Interviewer: The target is the anti-sigma F factor antagonist from Bacillota: MKYQVQENCLTIFLPGELDHHNAEEIRKESDHLIEHNHIRYVIFDFADTKFCDSSGIGVIMGRYRKIYMLGGEVCAVHTSERIRKILMMSGVTKIMQIYEEEK

The starting binder is a nanobody: QVQLVESGGGLVQAGGSLRLSCAASGFTSDTYTMAWFRRAPGKEREFVAAILFSEGRIFYTDSVKGRFTISRDHAKNTVSLQMNSLRPEDTAVYYCAAGESDMIFQRFFQYWGQGTRVTVSA

Predicted structure:
Amino acid sequence: MKYQVQENCLTIFLPGELDHHNAEEIRKESDHLIEHNHIRYVIFDFADTKFCDSSGIGVIMGRYRKIYMLGGEVCAVHTSERIRKILMMSGVTKIMQIYEEEK
Amino acid sequence: QVQLVESGGGLVQAGGSLRLSCAASGFTSDTYTMAWFRRAPGKEREFVAAILFSEGRIFYTDSVKGRFTISRDHAKNTVSLQMNSLRPEDTAVYYCAAGESDMIFQRFFQYWGQGTRVTVSA
């Protein structure tokens, strides 16, 4: 899993296809990082992500629930239009904001 | 003593424009991440836009992309939010915020203005 930890913020650089092949690894590695680095903020970076299925949504929701119980927040950045629609239709945007970078 | 004072709120019809301004004192705005948040009636405060202090990276919440523009005037020590194509759902109290890190989460902002009200009528 590609990631960056800075202060109590974990950035997860999601793969090109977020699916059942990588969902469990992301869950296990992020659980470890959240616990050992006292993470309270998670950024899901979709810059490379072209596809996301129900397993991928499950990983995002699982990270959200874990961080929420710790009093933290999650967000998504660098989503494509396709990914944004998937997140909207799956209900993920009800629990986290999508931020659009303009530079 | 860091202080932030918003101005420019008001009543406007849907499709109209407003420009919000935030005057900063007690620091230079280029040493802080500057942001706008808003609180609609009955809702939690939500992120609108930010300019990060390092390299000036700019972020918007997806619902305002293409309609709102955040900008910073270093000479006047102000940050502004140009709001075009306003919709009734943009009705909220708008808050200016400043933080010492390049984080976009609300809890990383140490200084807050008192807010300026924007009402968009149908």

With each chain numbered sequentially, not by an antibody scheme, how does the binder sit?

Designer: Its CDR2 and adjoining framework run along a target strand, with binder I58, Y60 and D62 making backbone hydrogen bonds to target E102, E100 and I98. CDR3 covers a patch of sheet around target C9, Y41 and Y99. All structures and binding effects here are a model's predictions, plausible but unmeasured.

Interviewer: What does F105I do in CDR3?

Designer: Computed binding goes down sharply. The phenylalanine lies against target Y41, I43, E73, V74 and C75, whereas the isoleucine candidate cannot be placed reliably. A smaller, branched side chain probably cannot cover that broad patch.

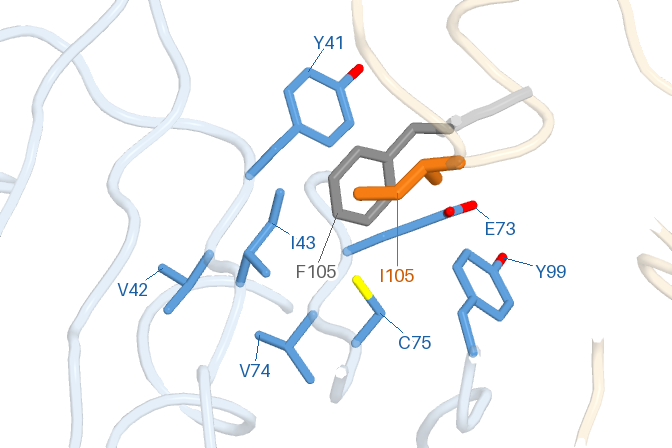
F105I near target Y41, I43 and C75, with the old side chain gray, the new one orange and target residues blue. The close-ups each come from a single predicted structure, whose polar contacts are dashed; the description keeps to bonds found in a majority of the models.

Interviewer: And E55Q, in CDR2?

Designer: The predicted effect is neutral, so the starting design remains the template, the best so far. The glutamate only grazes target K103, and glutamine finds no lasting partner, suggesting the charge matters little. Binder M103 picks up target Q6 without evident benefit.

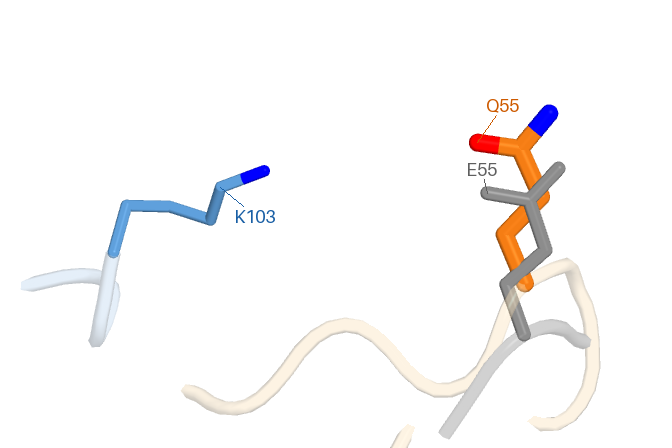
E55Q beside target K103.

Interviewer: How does R107Y fare in CDR3?

Designer: It comes out level in the prediction and is not kept. Tyrosine still rests on target Y41 but loses arginine's hydrogen bond to the target G71 backbone. Changes elsewhere are mixed: binder D62, for instance, gains a salt bridge with target R84 but sits near the like charge of target E100.

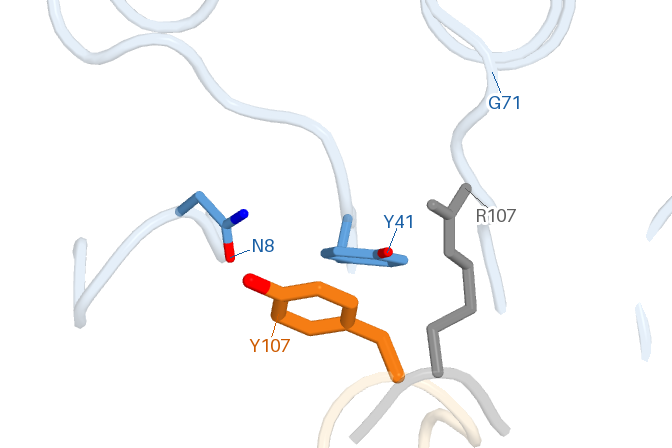
R107Y with target N8, Y41 and G71.

Interviewer: What about R57M in CDR2?

Designer: It is predicted to bind far worse. Arginine forms a salt bridge with target E101, which uncharged methionine cannot supply. That loss may be why no dependable binding arrangement emerges.

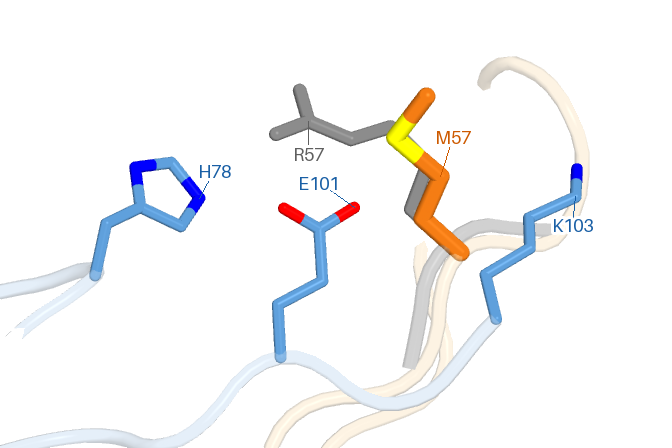
R57M laid onto the template's pose, near target H78, E101 and K103.

Interviewer: Back in CDR3, what happens with F105A?

Designer: The predicted effect is strongly negative, and the binder's placement becomes uncertain. Alanine removes the ring that spans target Y41, I43 and C75. Like isoleucine, it presumably leaves too much of that surface uncovered.

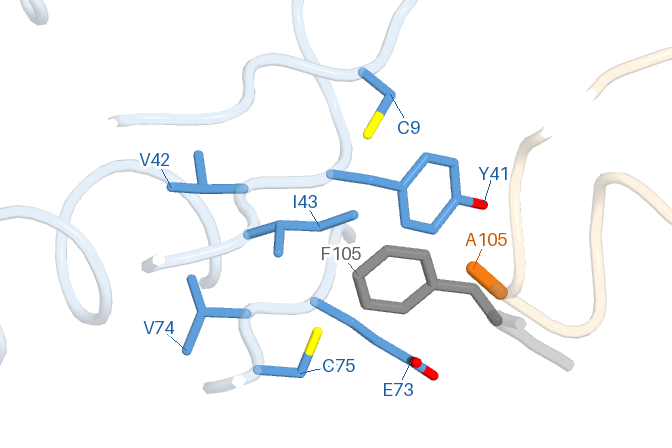
F105A among target C9, Y41, I43 and C75.

Interviewer: And F59H in CDR2?

Designer: Computed binding drops steeply. Phenylalanine leans on target E101, while histidine yields no trustworthy complex. A nearby acid might seem to invite histidine, but the position appears to prefer a larger, less polar ring.

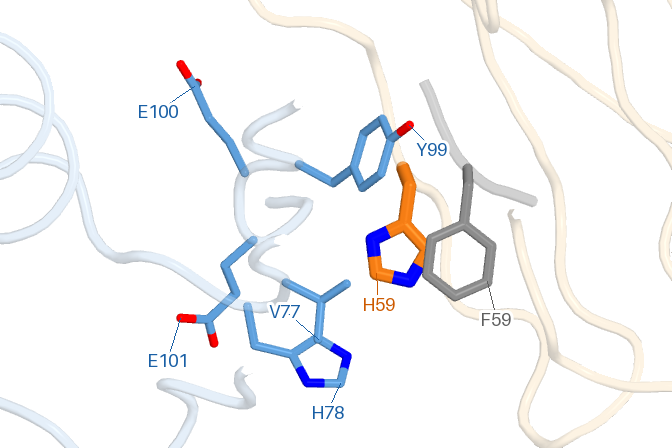
F59H near target V77, Y99 and E101.

Interviewer: Next door, how does I58H do?

Designer: It falls far behind in the prediction, with no settled placement. Binder I58 bonds to target E102 backbone to backbone. Histidine could in principle do the same, so that contact does not explain the loss.

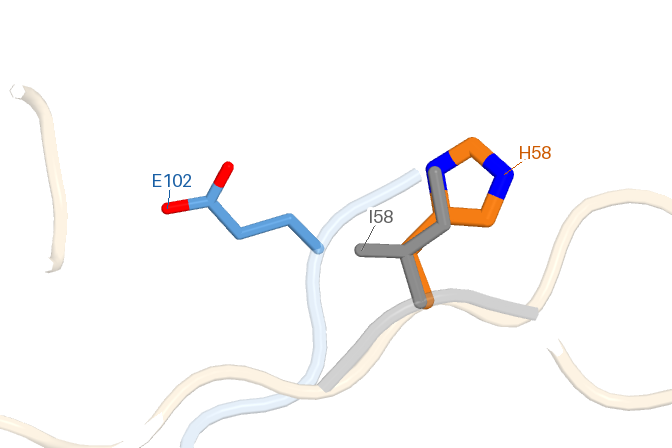
I58H beside target E102.

Interviewer: What of I58P?

Designer: This candidate is also predicted to bind much worse, and its docking is unclear. Proline lacks an amide hydrogen and constrains the backbone, which could disturb the pairing with target E102. Since histidine fares badly too, the isoleucine side chain itself probably matters.

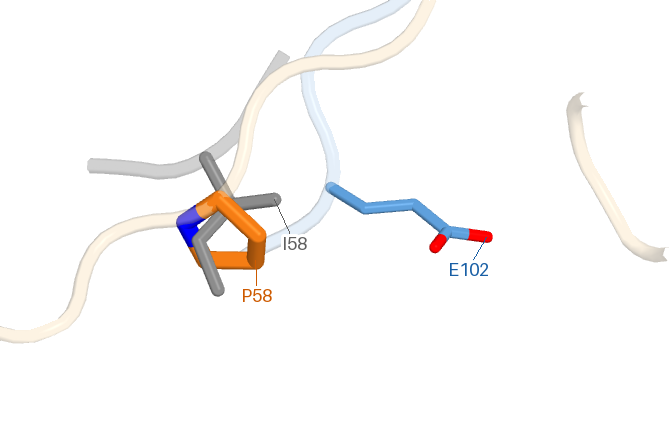
I58P laid onto the template's pose, beside target E102.

Interviewer: What does M103I do in CDR3?

Designer: Computed binding goes up greatly, and this becomes the template. Methionine touches target C9, while isoleucine reaches both Q6 and C9. Binder F105 adds target C9 and V42, and binder T61 meets target Y99, although binder F47 loses its hydrogen bond to target Q97. The stiffer, branched side chain may seat the loop more snugly.

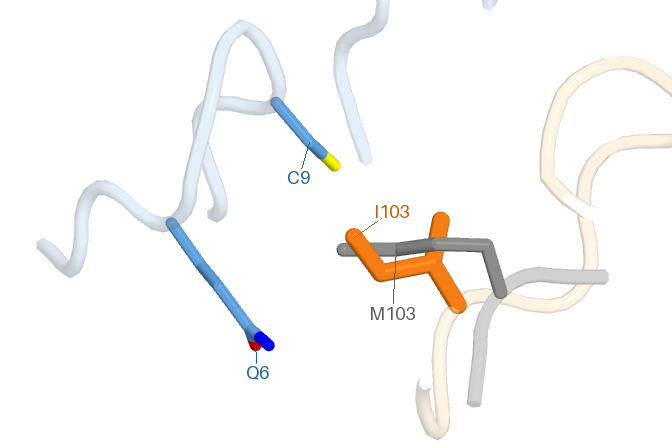
M103I with target Q6 and C9.

Interviewer: And Q106K, further along that loop?

Designer: The predicted effect is heavily negative. Neither glutamine nor lysine holds a consistent contact with the target, so the contacts offer no explanation.

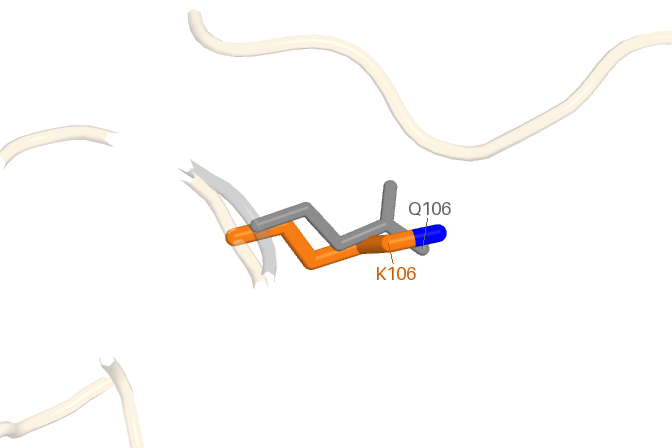
Q106K, with no target residue close enough to draw.

Interviewer: How about I103T?

Designer: It is predicted to bind far worse. Isoleucine's fit against target Q6 and C9 gives way to an uncertain complex. Threonine is also branched, but smaller and polar, so nonpolar bulk seems to count here.

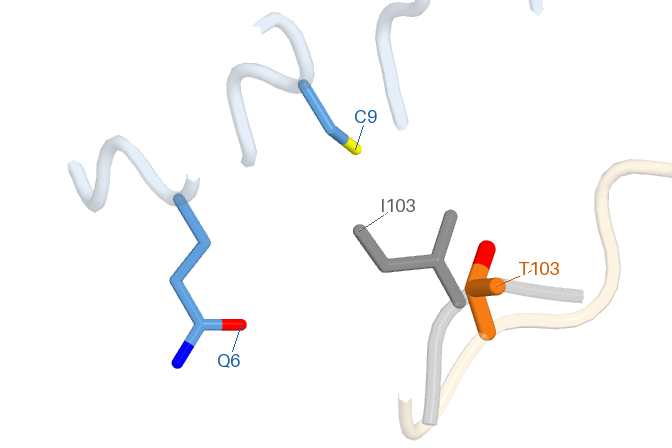
I103T with target Q6 and C9.

Interviewer: Returning to CDR2, what does I58Y give?

Designer: Computed binding goes down a long way. In this template, isoleucine lies against target E102 as well as bonding to its backbone, and tyrosine leaves no credible placement. With histidine and proline, that suggests a tight preference for isoleucine's shape.

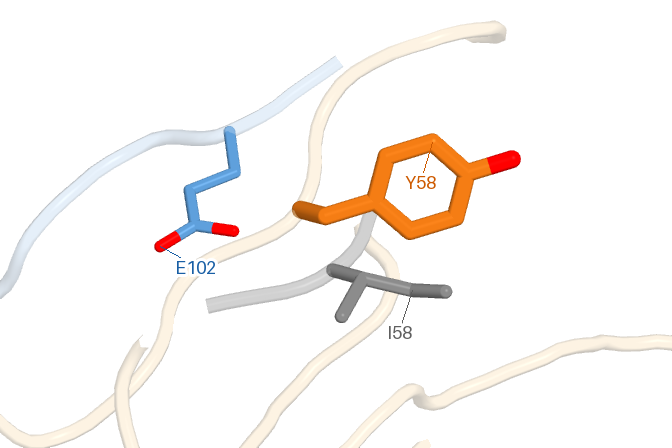
I58Y beside target E102.

Interviewer: What happens with R107A in CDR3?

Designer: It comes out ahead in the prediction and joins M103I in the template. Alanine touches target Y41, as arginine does. Tyrosine's earlier tie suggests that removing the charge is not enough, and small size may be what helps.

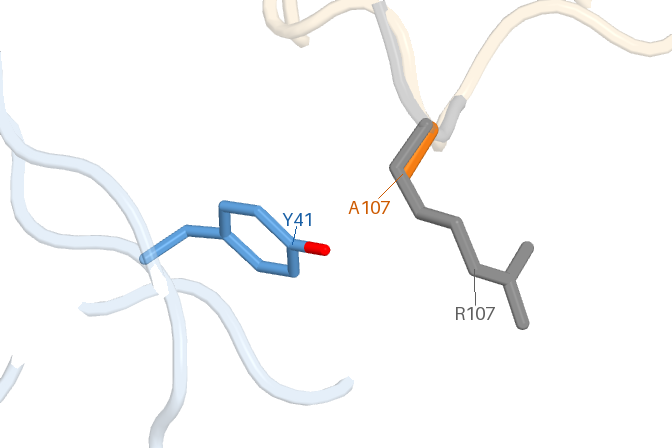
R107A beside target Y41.

Interviewer: And its neighbor, F108H?

Designer: The predicted effect is negative, and large. Phenylalanine lies against target E7 and Y41. Histidine keeps Y41 and hydrogen-bonds to target N8 but gives up E7, while binder T61 leaves target Y99. The new bond apparently cannot repay the lost packing.

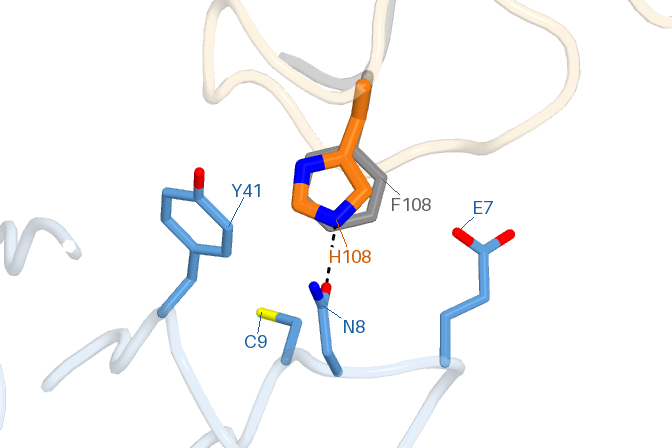
F108H with target E7, N8, C9 and Y41.

Interviewer: How does I104L fare in the same loop?

Designer: It is predicted to bind better and is carried into the template. Both side chains rest on target Y99. Binder F47 regains its hydrogen bond to target Q97, while binder F59 and T61 lose touch with target V77 and Y99, respectively. Leucine may suit the aromatic ring better, though the contacts leave the cause open.

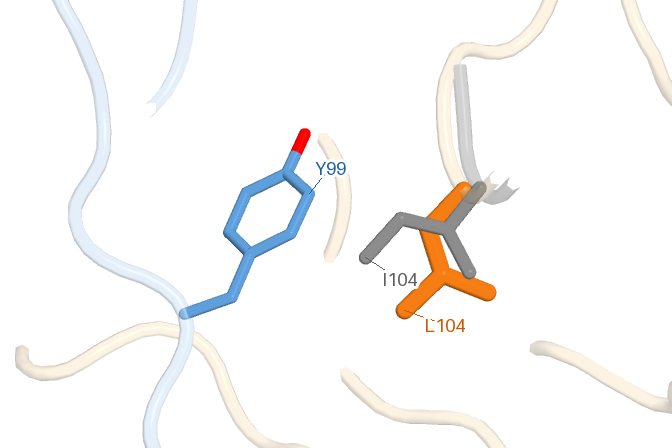
I104L beside target Y99.

Interviewer: What does Q106K do on this template?

Designer: Computed binding is essentially unchanged, so glutamine stays. It only brushes target E73, and lysine makes a salt bridge there to no net advantage. The same replacement is very costly before R107A/I104L, so its effect seems to depend on the surrounding loop.

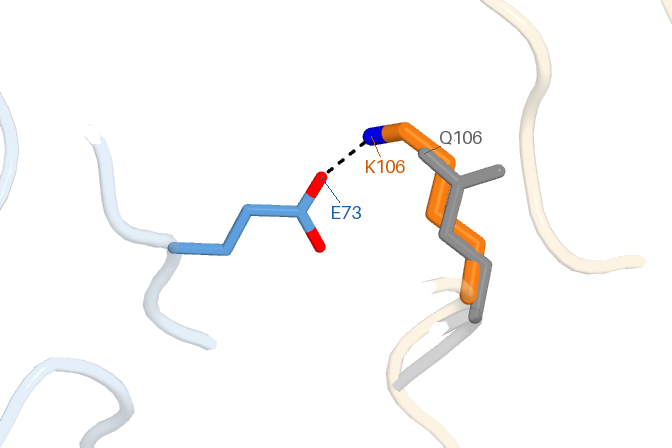
Q106K beside target E73.

Interviewer: And S54T in CDR2?

Designer: The prediction is about even, and the template stands. Neither serine nor threonine steadily engages the target, so the extra methyl group probably has little to act on.

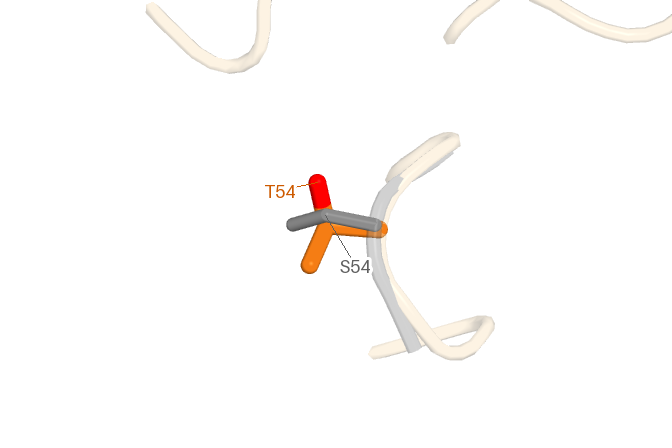
S54T, with no target residue close enough to draw.

Interviewer: Which design is best overall?

Designer: The one carrying M103I/I104L/R107A. It is predicted to bind far better than the start, with a confidently modelled interface: QVQLVESGGGLVQAGGSLRLSCAASGFTSDTYTMAWFRRAPGKEREFVAAILFSEGRIFYTDSVKGRFTISRDHAKNTVSLQMNSLRPEDTAVYYCAAGESDILFQAFFQYWGQGTRVTVSA

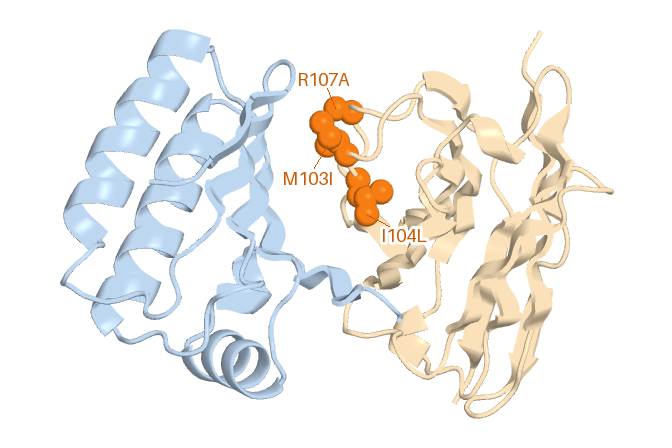
The final complex, with the target pale blue, the binder pale orange and the M103I/I104L/R107A side chains as orange spheres.

Interviewer: So what does this target want from a binder?

Designer: The predictions favor two contact regions. Along the target's I98 to E102 stretch, keep the backbone pairing through binder I58, Y60 and D62, with isoleucine itself at 58. Keep binder R57 for its salt bridge to target E101, and F59 against target Y99 and E101. Binder E46, F47 and T61 hydrogen-bond to target Q97, and binder K65 pairs with target E100, though no candidate varies the framework.

In CDR3, they favor well-fitted nonpolar side chains: isoleucine at 103 against target Q6 and C9, leucine at 104 on target Y99, and phenylalanines at 105 and 108 with a small alanine at 107 around target Y41.

They argue against shrinking binder F105, replacing R57 with neutral methionine, putting rings at 58, or introducing polar side chains at 59, 103 or 108. A new hydrogen bond or salt bridge is not enough by itself to raise predicted binding.